# Side-chain recognition on ribosomal protein L7ae

The surface covered here belongs to 50S ribosomal protein L7ae from a Bacillota bacterium. It consists of a helix bearing both hydrophobic and basic side chains, the loop that follows it, and a neighboring patch near the C-terminus. A 92-residue minibinder meets it mainly through its first strand, first helix and N-terminal loop.

Target sequence: MDKVYSMLGLGIKARSLRPGETACKEAIKKRKCNCVIIAEDASFNTKKKFKNLCDNYDIECLVFGNKYKLGNSIGKGVISSIAVCDYNLGKAIKDLIKYHL

Starting binder: GNYGLDDDVDREISYDPKTGVAIISAKKEYLKEVLEERAEYIEIAKEYHRLFNPDDPEVKVKLVTPSGDTLELDPDKEKDGNESDYKFIQRQ

The two are predicted to dock like this:
Amino acid sequence: MDKVYSMLGLGIKARSLRPGETACKEAIKKRKCNCVIIAEDASFNTKKKFKNLCDNYDIECLVFGNKYKLGNSIGKGVISSIAVCDYNLGKAIKDLIKYHL
Amino acid sequence: GNYGLDDDVDREISYDPKTGVAIISAKKEYLKEVLEERAEYIEIAKEYHRLFNPDDPEVKVKLVTPSGDTLELDPDKEKDGNESDYKFIQRQ
């Protein structure tokens, strides 16, 4: 069991996530999220676009998991990106991804 | 502001591990729904608390409106609405 996916399941119940590319871009531009998770199997251009956008807004962009596991963790289909809009949940996810690798 | 003040968000839950407090942020028109469904929100708050403070048996749960009014919710499930819940809704 991966703790990151469990935290995403909690985040969606708490209404603290913005899943999908359009919702992620909007959350980043409004400075409403603390980090963005991009699926490892997203295209190179998608990953580059989100990394650049996140850097411009001082938001951490994390590459983790895959589209099917990300979507499944939040009760949705295939999802390539998720904005985490709760500071403390986002920090916990960042710490797990960065130090659990 | 808090997360509940975004125009396209009607309510959400956040948690501060330093204080052990879960905050439900809700627009005025969703306050009754949150209070009627308090067991569900309290369970989410407990999940947050278990995640960040597993050795502490008690979480504090607060409902906050956009104006900053607050109501502390009893973390015990299935409590009937009480006088403070009723007064809180009426003041909104």

All structures here are modeled, so every effect on binding is a prediction rather than a measurement. Each round makes one substitution in the template, the best design so far, and is judged against it.

## Round 1: Y15L

Predicted affinity decreases when leucine replaces Tyr15 in the binder's first strand. The backbone hydrogen bond to target Asn88 survives, but binder Pro17 loses contact with that residue, while binder Tyr48 gains a hydrogen bond to target Asp86. The aromatic ring may help position this part of the binder.

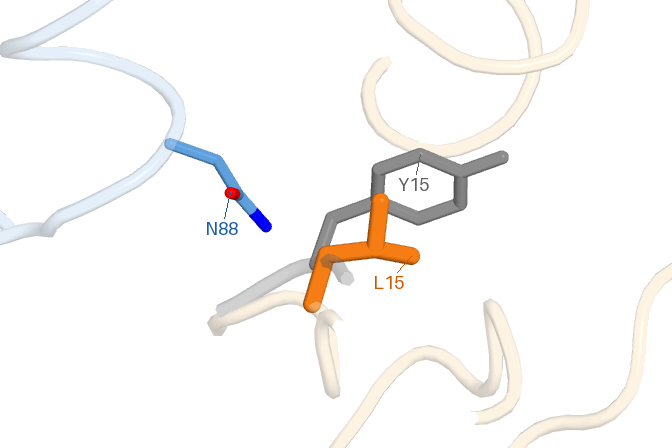
Y15L beside target Asn88, with the old side chain in gray, the new one in orange and target residues in blue. Throughout, dashed lines are the polar contacts of just the one model drawn; a bond that most other predictions lack is treated as absent in the text.

## Round 2: I13L

Exchanging Ile13 for leucine in the same strand leaves predicted affinity about level, and isoleucine stays. Both residues rest against target Ala14 and make backbone hydrogen bonds to Ala14 and Ser16. Such main-chain bonds are available to either isomer, which probably explains the tolerance.

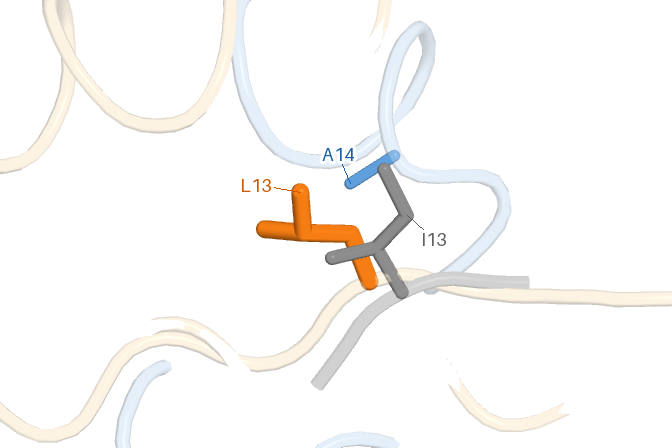
I13L next to target Ala14.

## Round 3: L51I

Isoleucine at position 51, in the binder's first helix, has little predicted effect and is not kept. Leu51 lies against target Lys3 and Met7, whereas isoleucine only grazes Met7 and Leu10. Close packing here appears dispensable.

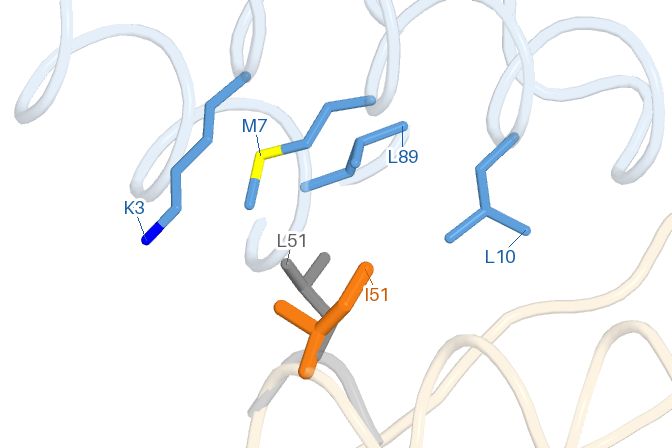
L51I with target Lys3, Met7, Leu10 and Leu89.

## Round 4: Y48N

Replacing Tyr48 in that helix with asparagine is expected to reduce affinity. The ring covers target Leu10 and Ala14, while the short amide scarcely reaches Leu10. Binder Ile13 also loses its hydrogen bond to target Ser16, though binder Ser14 gains one to Asp86. A small polar group likely leaves this hydrophobic patch poorly covered.

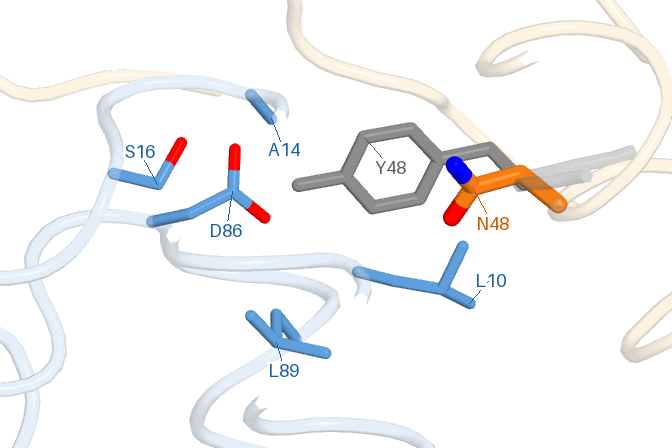
Y48N with target Leu10, Ala14, Ser16, Asp86 and Leu89.

## Round 5: Y15N

Asparagine in place of binder Tyr15 is predicted to diminish binding. The backbone bond to target Asn88 persists, and binder Asn2 gains a hydrogen bond to the Cys85 backbone. However, binder Ile13 loses its bond to target Ser16, and binder Phe52 leaves target Ala92. As with leucine, removing the ring seems to unsettle other contacts.

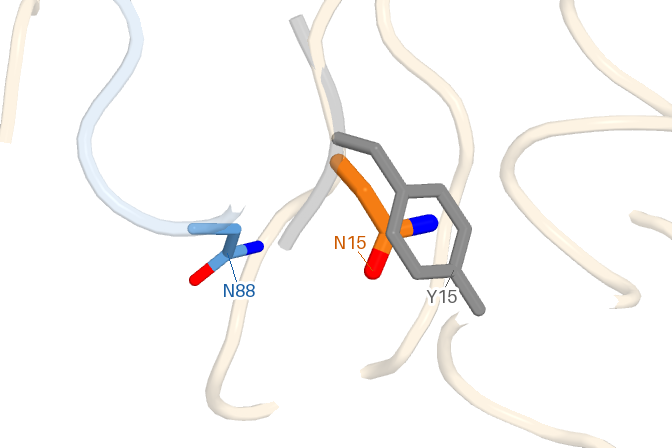
Y15N beside target Asn88.

## Round 6: F52E

Predicted affinity decreases sharply when glutamate replaces Phe52 in the first helix. Phenylalanine sits against target Ala92, but the variant cannot be placed reliably on the target, so its contacts are unknown. A plausible cause is the cost of stripping water from a carboxylate beside a nonpolar surface.

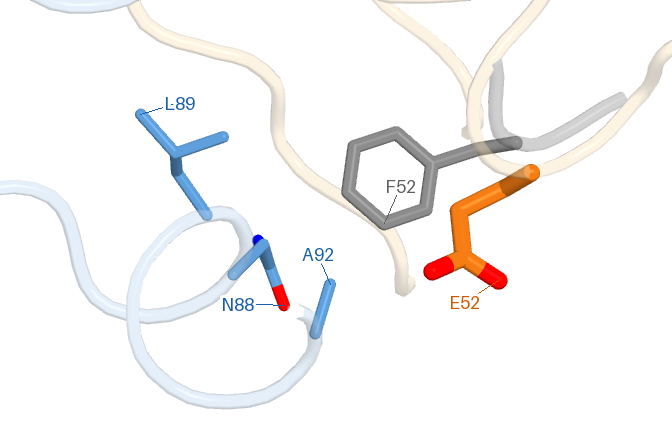
F52E laid onto the earlier design's pose, with target Asn88, Leu89 and Ala92.

## Round 7: Y48F

Phenylalanine at binder position 48 is predicted to boost binding, and this design becomes the template. The ring covers target Leu10 and Ala14 just as tyrosine does, so the contacts alone do not explain the gain. Together with the asparagine result, it suggests that the patch prefers a large nonpolar group, with no hydroxyl to desolvate.

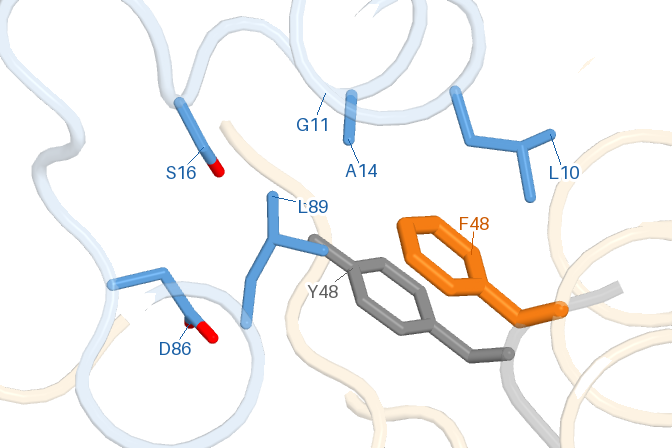
Y48F with target Leu10, Gly11, Ala14, Ser16, Asp86 and Leu89.

## Round 8: Y15Q

With glutamine replacing binder Tyr15, the predicted effect is strongly negative. Glutamine keeps the backbone bond to target Asn88 and adds a second hydrogen bond to it. Binder Asp6, Ile44 and Phe52 also gain contacts, but binder Tyr3 leaves target Cys85 and Asp86, and binder Pro17 leaves Asn88. The extra hydrogen bond apparently cannot replace the ring's support, although the size of the loss remains unexplained.

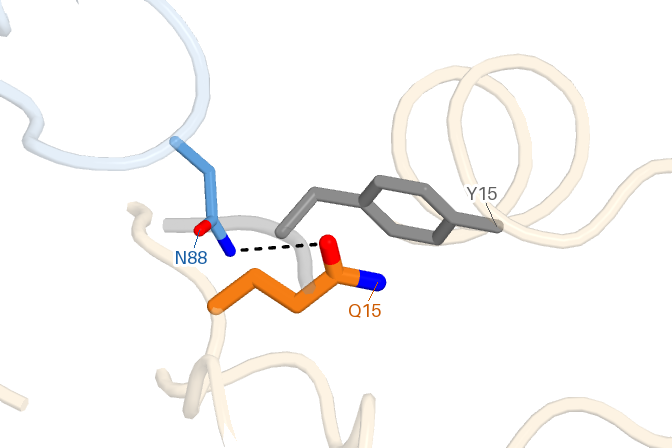
Y15Q beside target Asn88.

## Round 9: L51V

Shortening binder Leu51 to valine leaves predicted affinity essentially unchanged, so leucine remains. In this template leucine reaches target Lys3, Met7 and Leu10, while valine contacts only Leu10. The position again tolerates a branched hydrophobic residue with less reach.

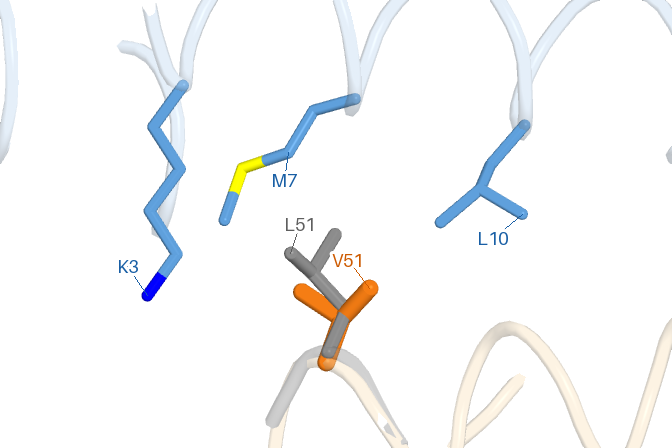
L51V with target Lys3, Met7 and Leu10.

## Round 10: G20R

Arginine in place of Gly20, in the binder's second strand, is expected to reduce affinity. Neither residue makes lasting contact with the target. Elsewhere, binder Tyr3 leaves target Cys85 and Asp86 and binder Ile13 loses its bond to Ser16, while binder Asp6 meets Lys32. The effect is presumably indirect, perhaps because glycine permits a backbone shape that arginine strains.

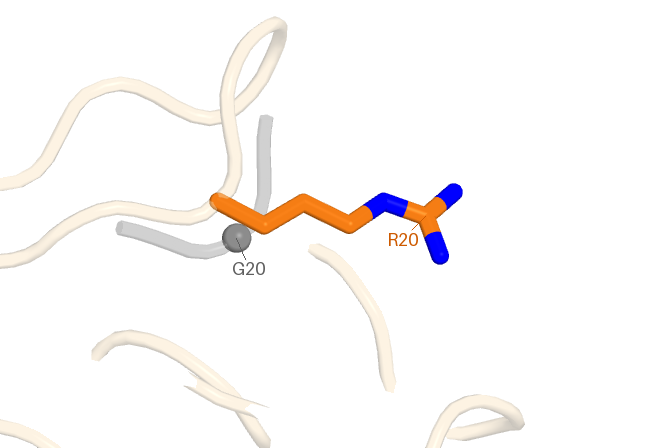
G20R, with no target residue near enough to draw.

## Round 11: T65S

The predicted effect of serine replacing Thr65, in the third strand, is neutral, and threonine stays. Both lie away from the target. Binder Asp6 loses a salt bridge to target Lys32 and binder Ile13 its bond to Ser16, while binder Asp8 moves away from the similarly charged Glu26. These changes may offset one another or simply matter little.

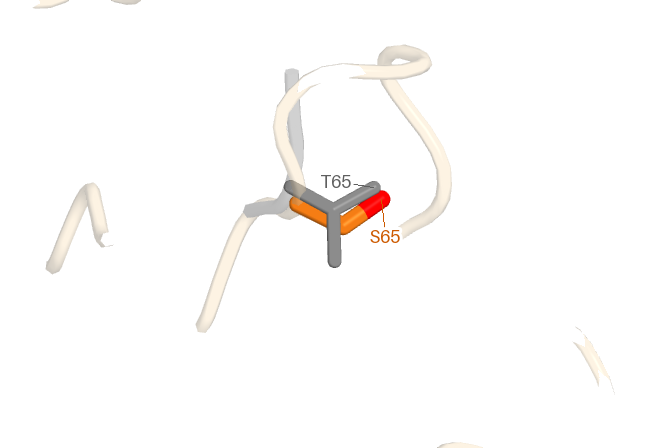
T65S, with no target residue within drawing range.

## Round 12: I44L

Predicted affinity holds steady when leucine replaces Ile44 in the first helix, and the template is retained. Isoleucine lies along target Lys13, and leucine reaches Ala14 as well. Either can presumably cover the lysine's hydrocarbon stem, with little to gain from the added contact.

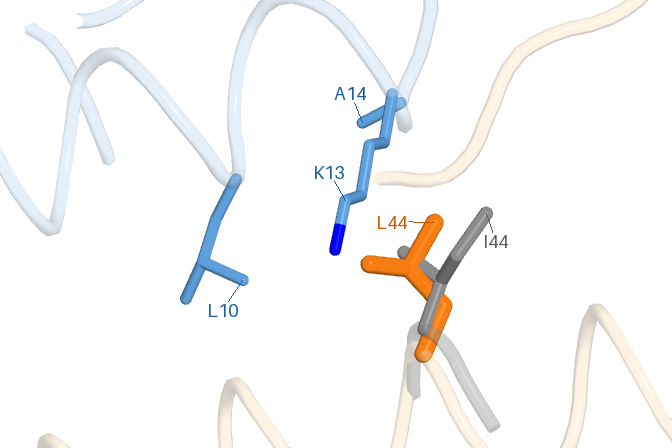
I44L with target Leu10, Lys13 and Ala14.

## Round 13: E12N

Predicted affinity increases when asparagine replaces Glu12 in the first strand, giving a new template. Glutamate only brushes target Ala14, Arg15, Ser16 and Cys85, whereas asparagine settles against Arg15. The binder's N-terminus also engages: Gly1 makes a backbone hydrogen bond to target Ser16, and Asn2 pairs with the Cys85 backbone and contacts Asp86. Glutamate forms no salt bridge here despite the nearby arginine, so a shorter, neutral side chain may fit at little cost.

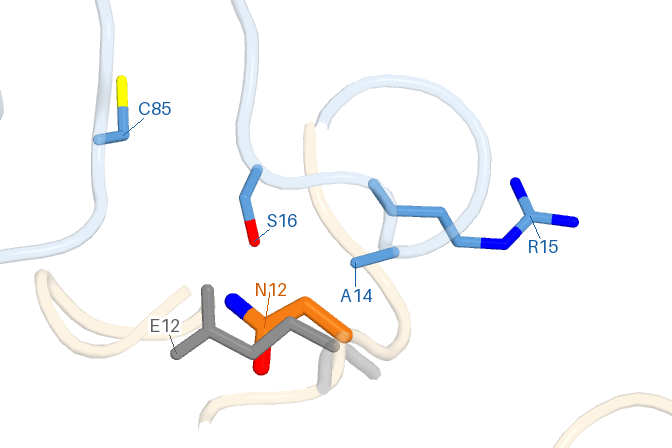
E12N with target Ala14, Arg15, Ser16 and Cys85.

## Round 14: E47L

Leucine in place of Glu47, in the first helix, is expected to leave affinity much the same and is not adopted. It preserves contact with target Leu10 but gives up the salt bridge to Lys13. At target Asp86, a hydrogen bond from binder Ser14 replaces one from Gly1. Salt bridges often contribute little when water competes for the charges, as may happen here.

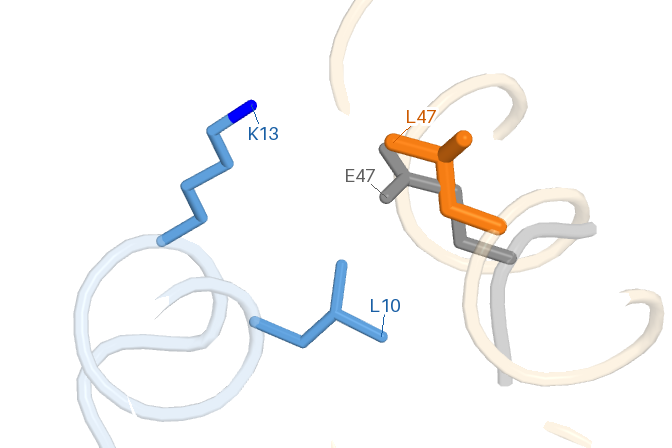
E47L with target Leu10 and Lys13.

## Round 15: E47N

Asparagine at the same position also leaves predicted affinity about level, so glutamate stays. Again the contact with target Leu10 remains, the Lys13 salt bridge disappears and binder Ser14 bonds to Asp86. Binder Gly1 and Asn2 lose backbone hydrogen bonds without an evident penalty, which cautions against crediting the N-terminus alone for the E12N gain.

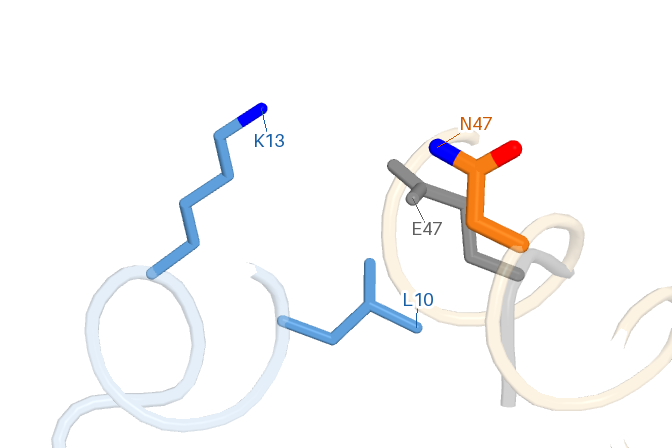
E47N with target Leu10 and Lys13.

## Round 16: I89L

Changing Ile89 to leucine in the binder's second helix makes no appreciable difference to predicted binding and is not carried forward. Neither residue has a persistent target contact, consistent with a conservative exchange outside the interface.

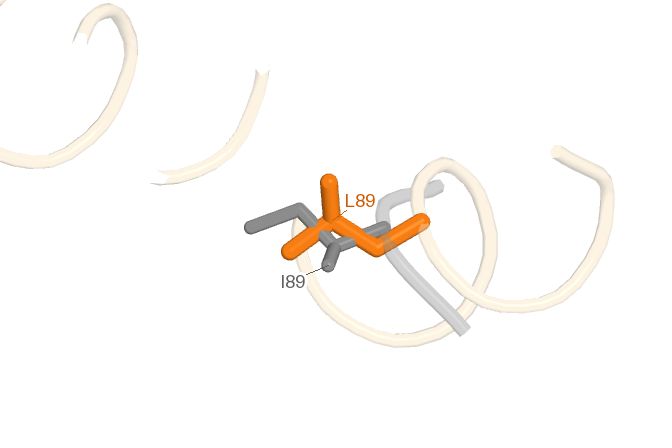
I89L, with no target residue close enough to show.

## Round 17: D8A

Alanine in place of Asp8, in the N-terminal loop, has a neutral predicted effect, and aspartate is kept. The substitution removes a negative charge near target Glu26 and leaves a glancing contact with Arg18. Binder Asp6 meanwhile loses its salt bridge to target Lys32, which may cancel any relief from repulsion.

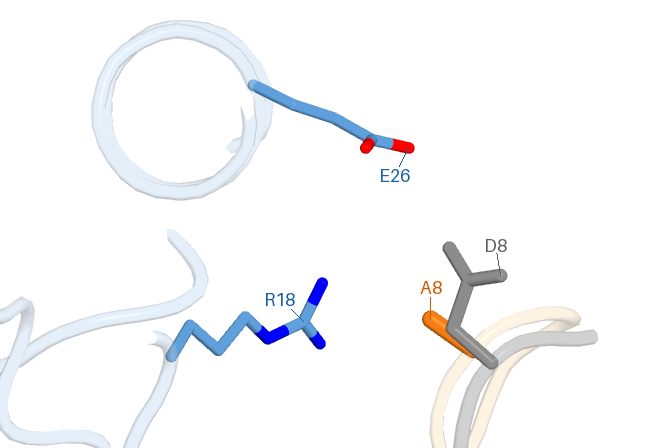
D8A with target Arg18 and Glu26.

## Round 18: D16W

Predicted affinity hardly moves when tryptophan replaces Asp16 in the first strand, so the template stands. The indole lies against target Asn88, which aspartate only skims, and binder Ser14 gains a hydrogen bond to Asp86. Covering a polar residue with a large ring seems to offer little.

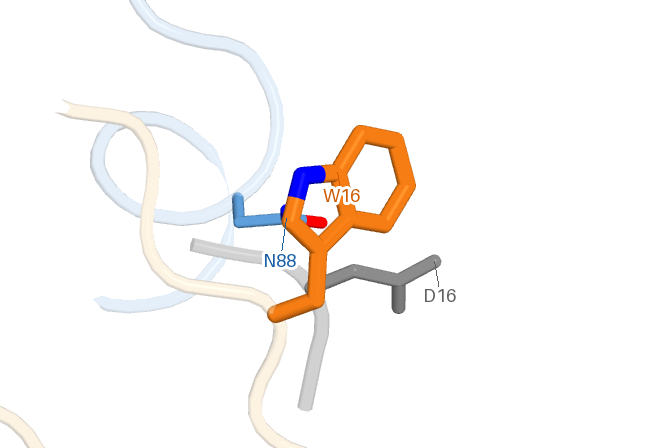
D16W beside target Asn88.

## What the target asks of a binder

The best design carries E12N/Y48F. Its predicted affinity is far higher than that of the starting binder, and its interface is modeled with confidence.

Final binder: GNYGLDDDVDRNISYDPKTGVAIISAKKEYLKEVLEERAEYIEIAKEFHRLFNPDDPEVKVKLVTPSGDTLELDPDKEKDGNESDYKFIQRQ

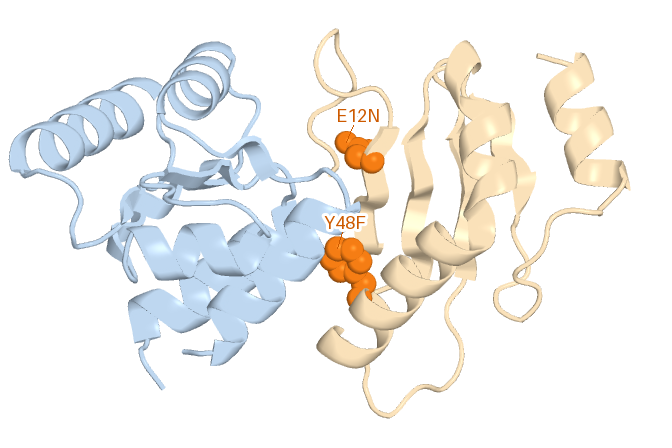
The final complex, with the target in pale blue, the binder in pale orange and side chains that differ from the start as orange spheres.

The predictions favor nonpolar aromatic rings on the binder's first helix: Phe48 over target Leu10 and Ala14, and Phe52 against Ala92. On the first strand they favor neutral Asn12 beside target Arg15 and tyrosine at position 15, whose backbone bonds to Asn88. Between these, Ile13 supplies backbone bonds to target Ala14 and Ser16. The N-terminal loop extends the modeled interface, with binder Tyr3 among target residues 32–34 and 85–87 and Asp6 pairing with Arg18 and Lys32, though neither position is substituted here.

Other positions appear more forgiving. Binder positions 13, 44 and 51 accept the alternative aliphatic residues tried, and position 47 does not need its salt bridge. The predictions argue against a small polar residue at 48, an acidic one at 52, loss of the ring at 15 and arginine in place of Gly20. An added hydrogen bond or a larger contact does not by itself improve predicted binding to this surface.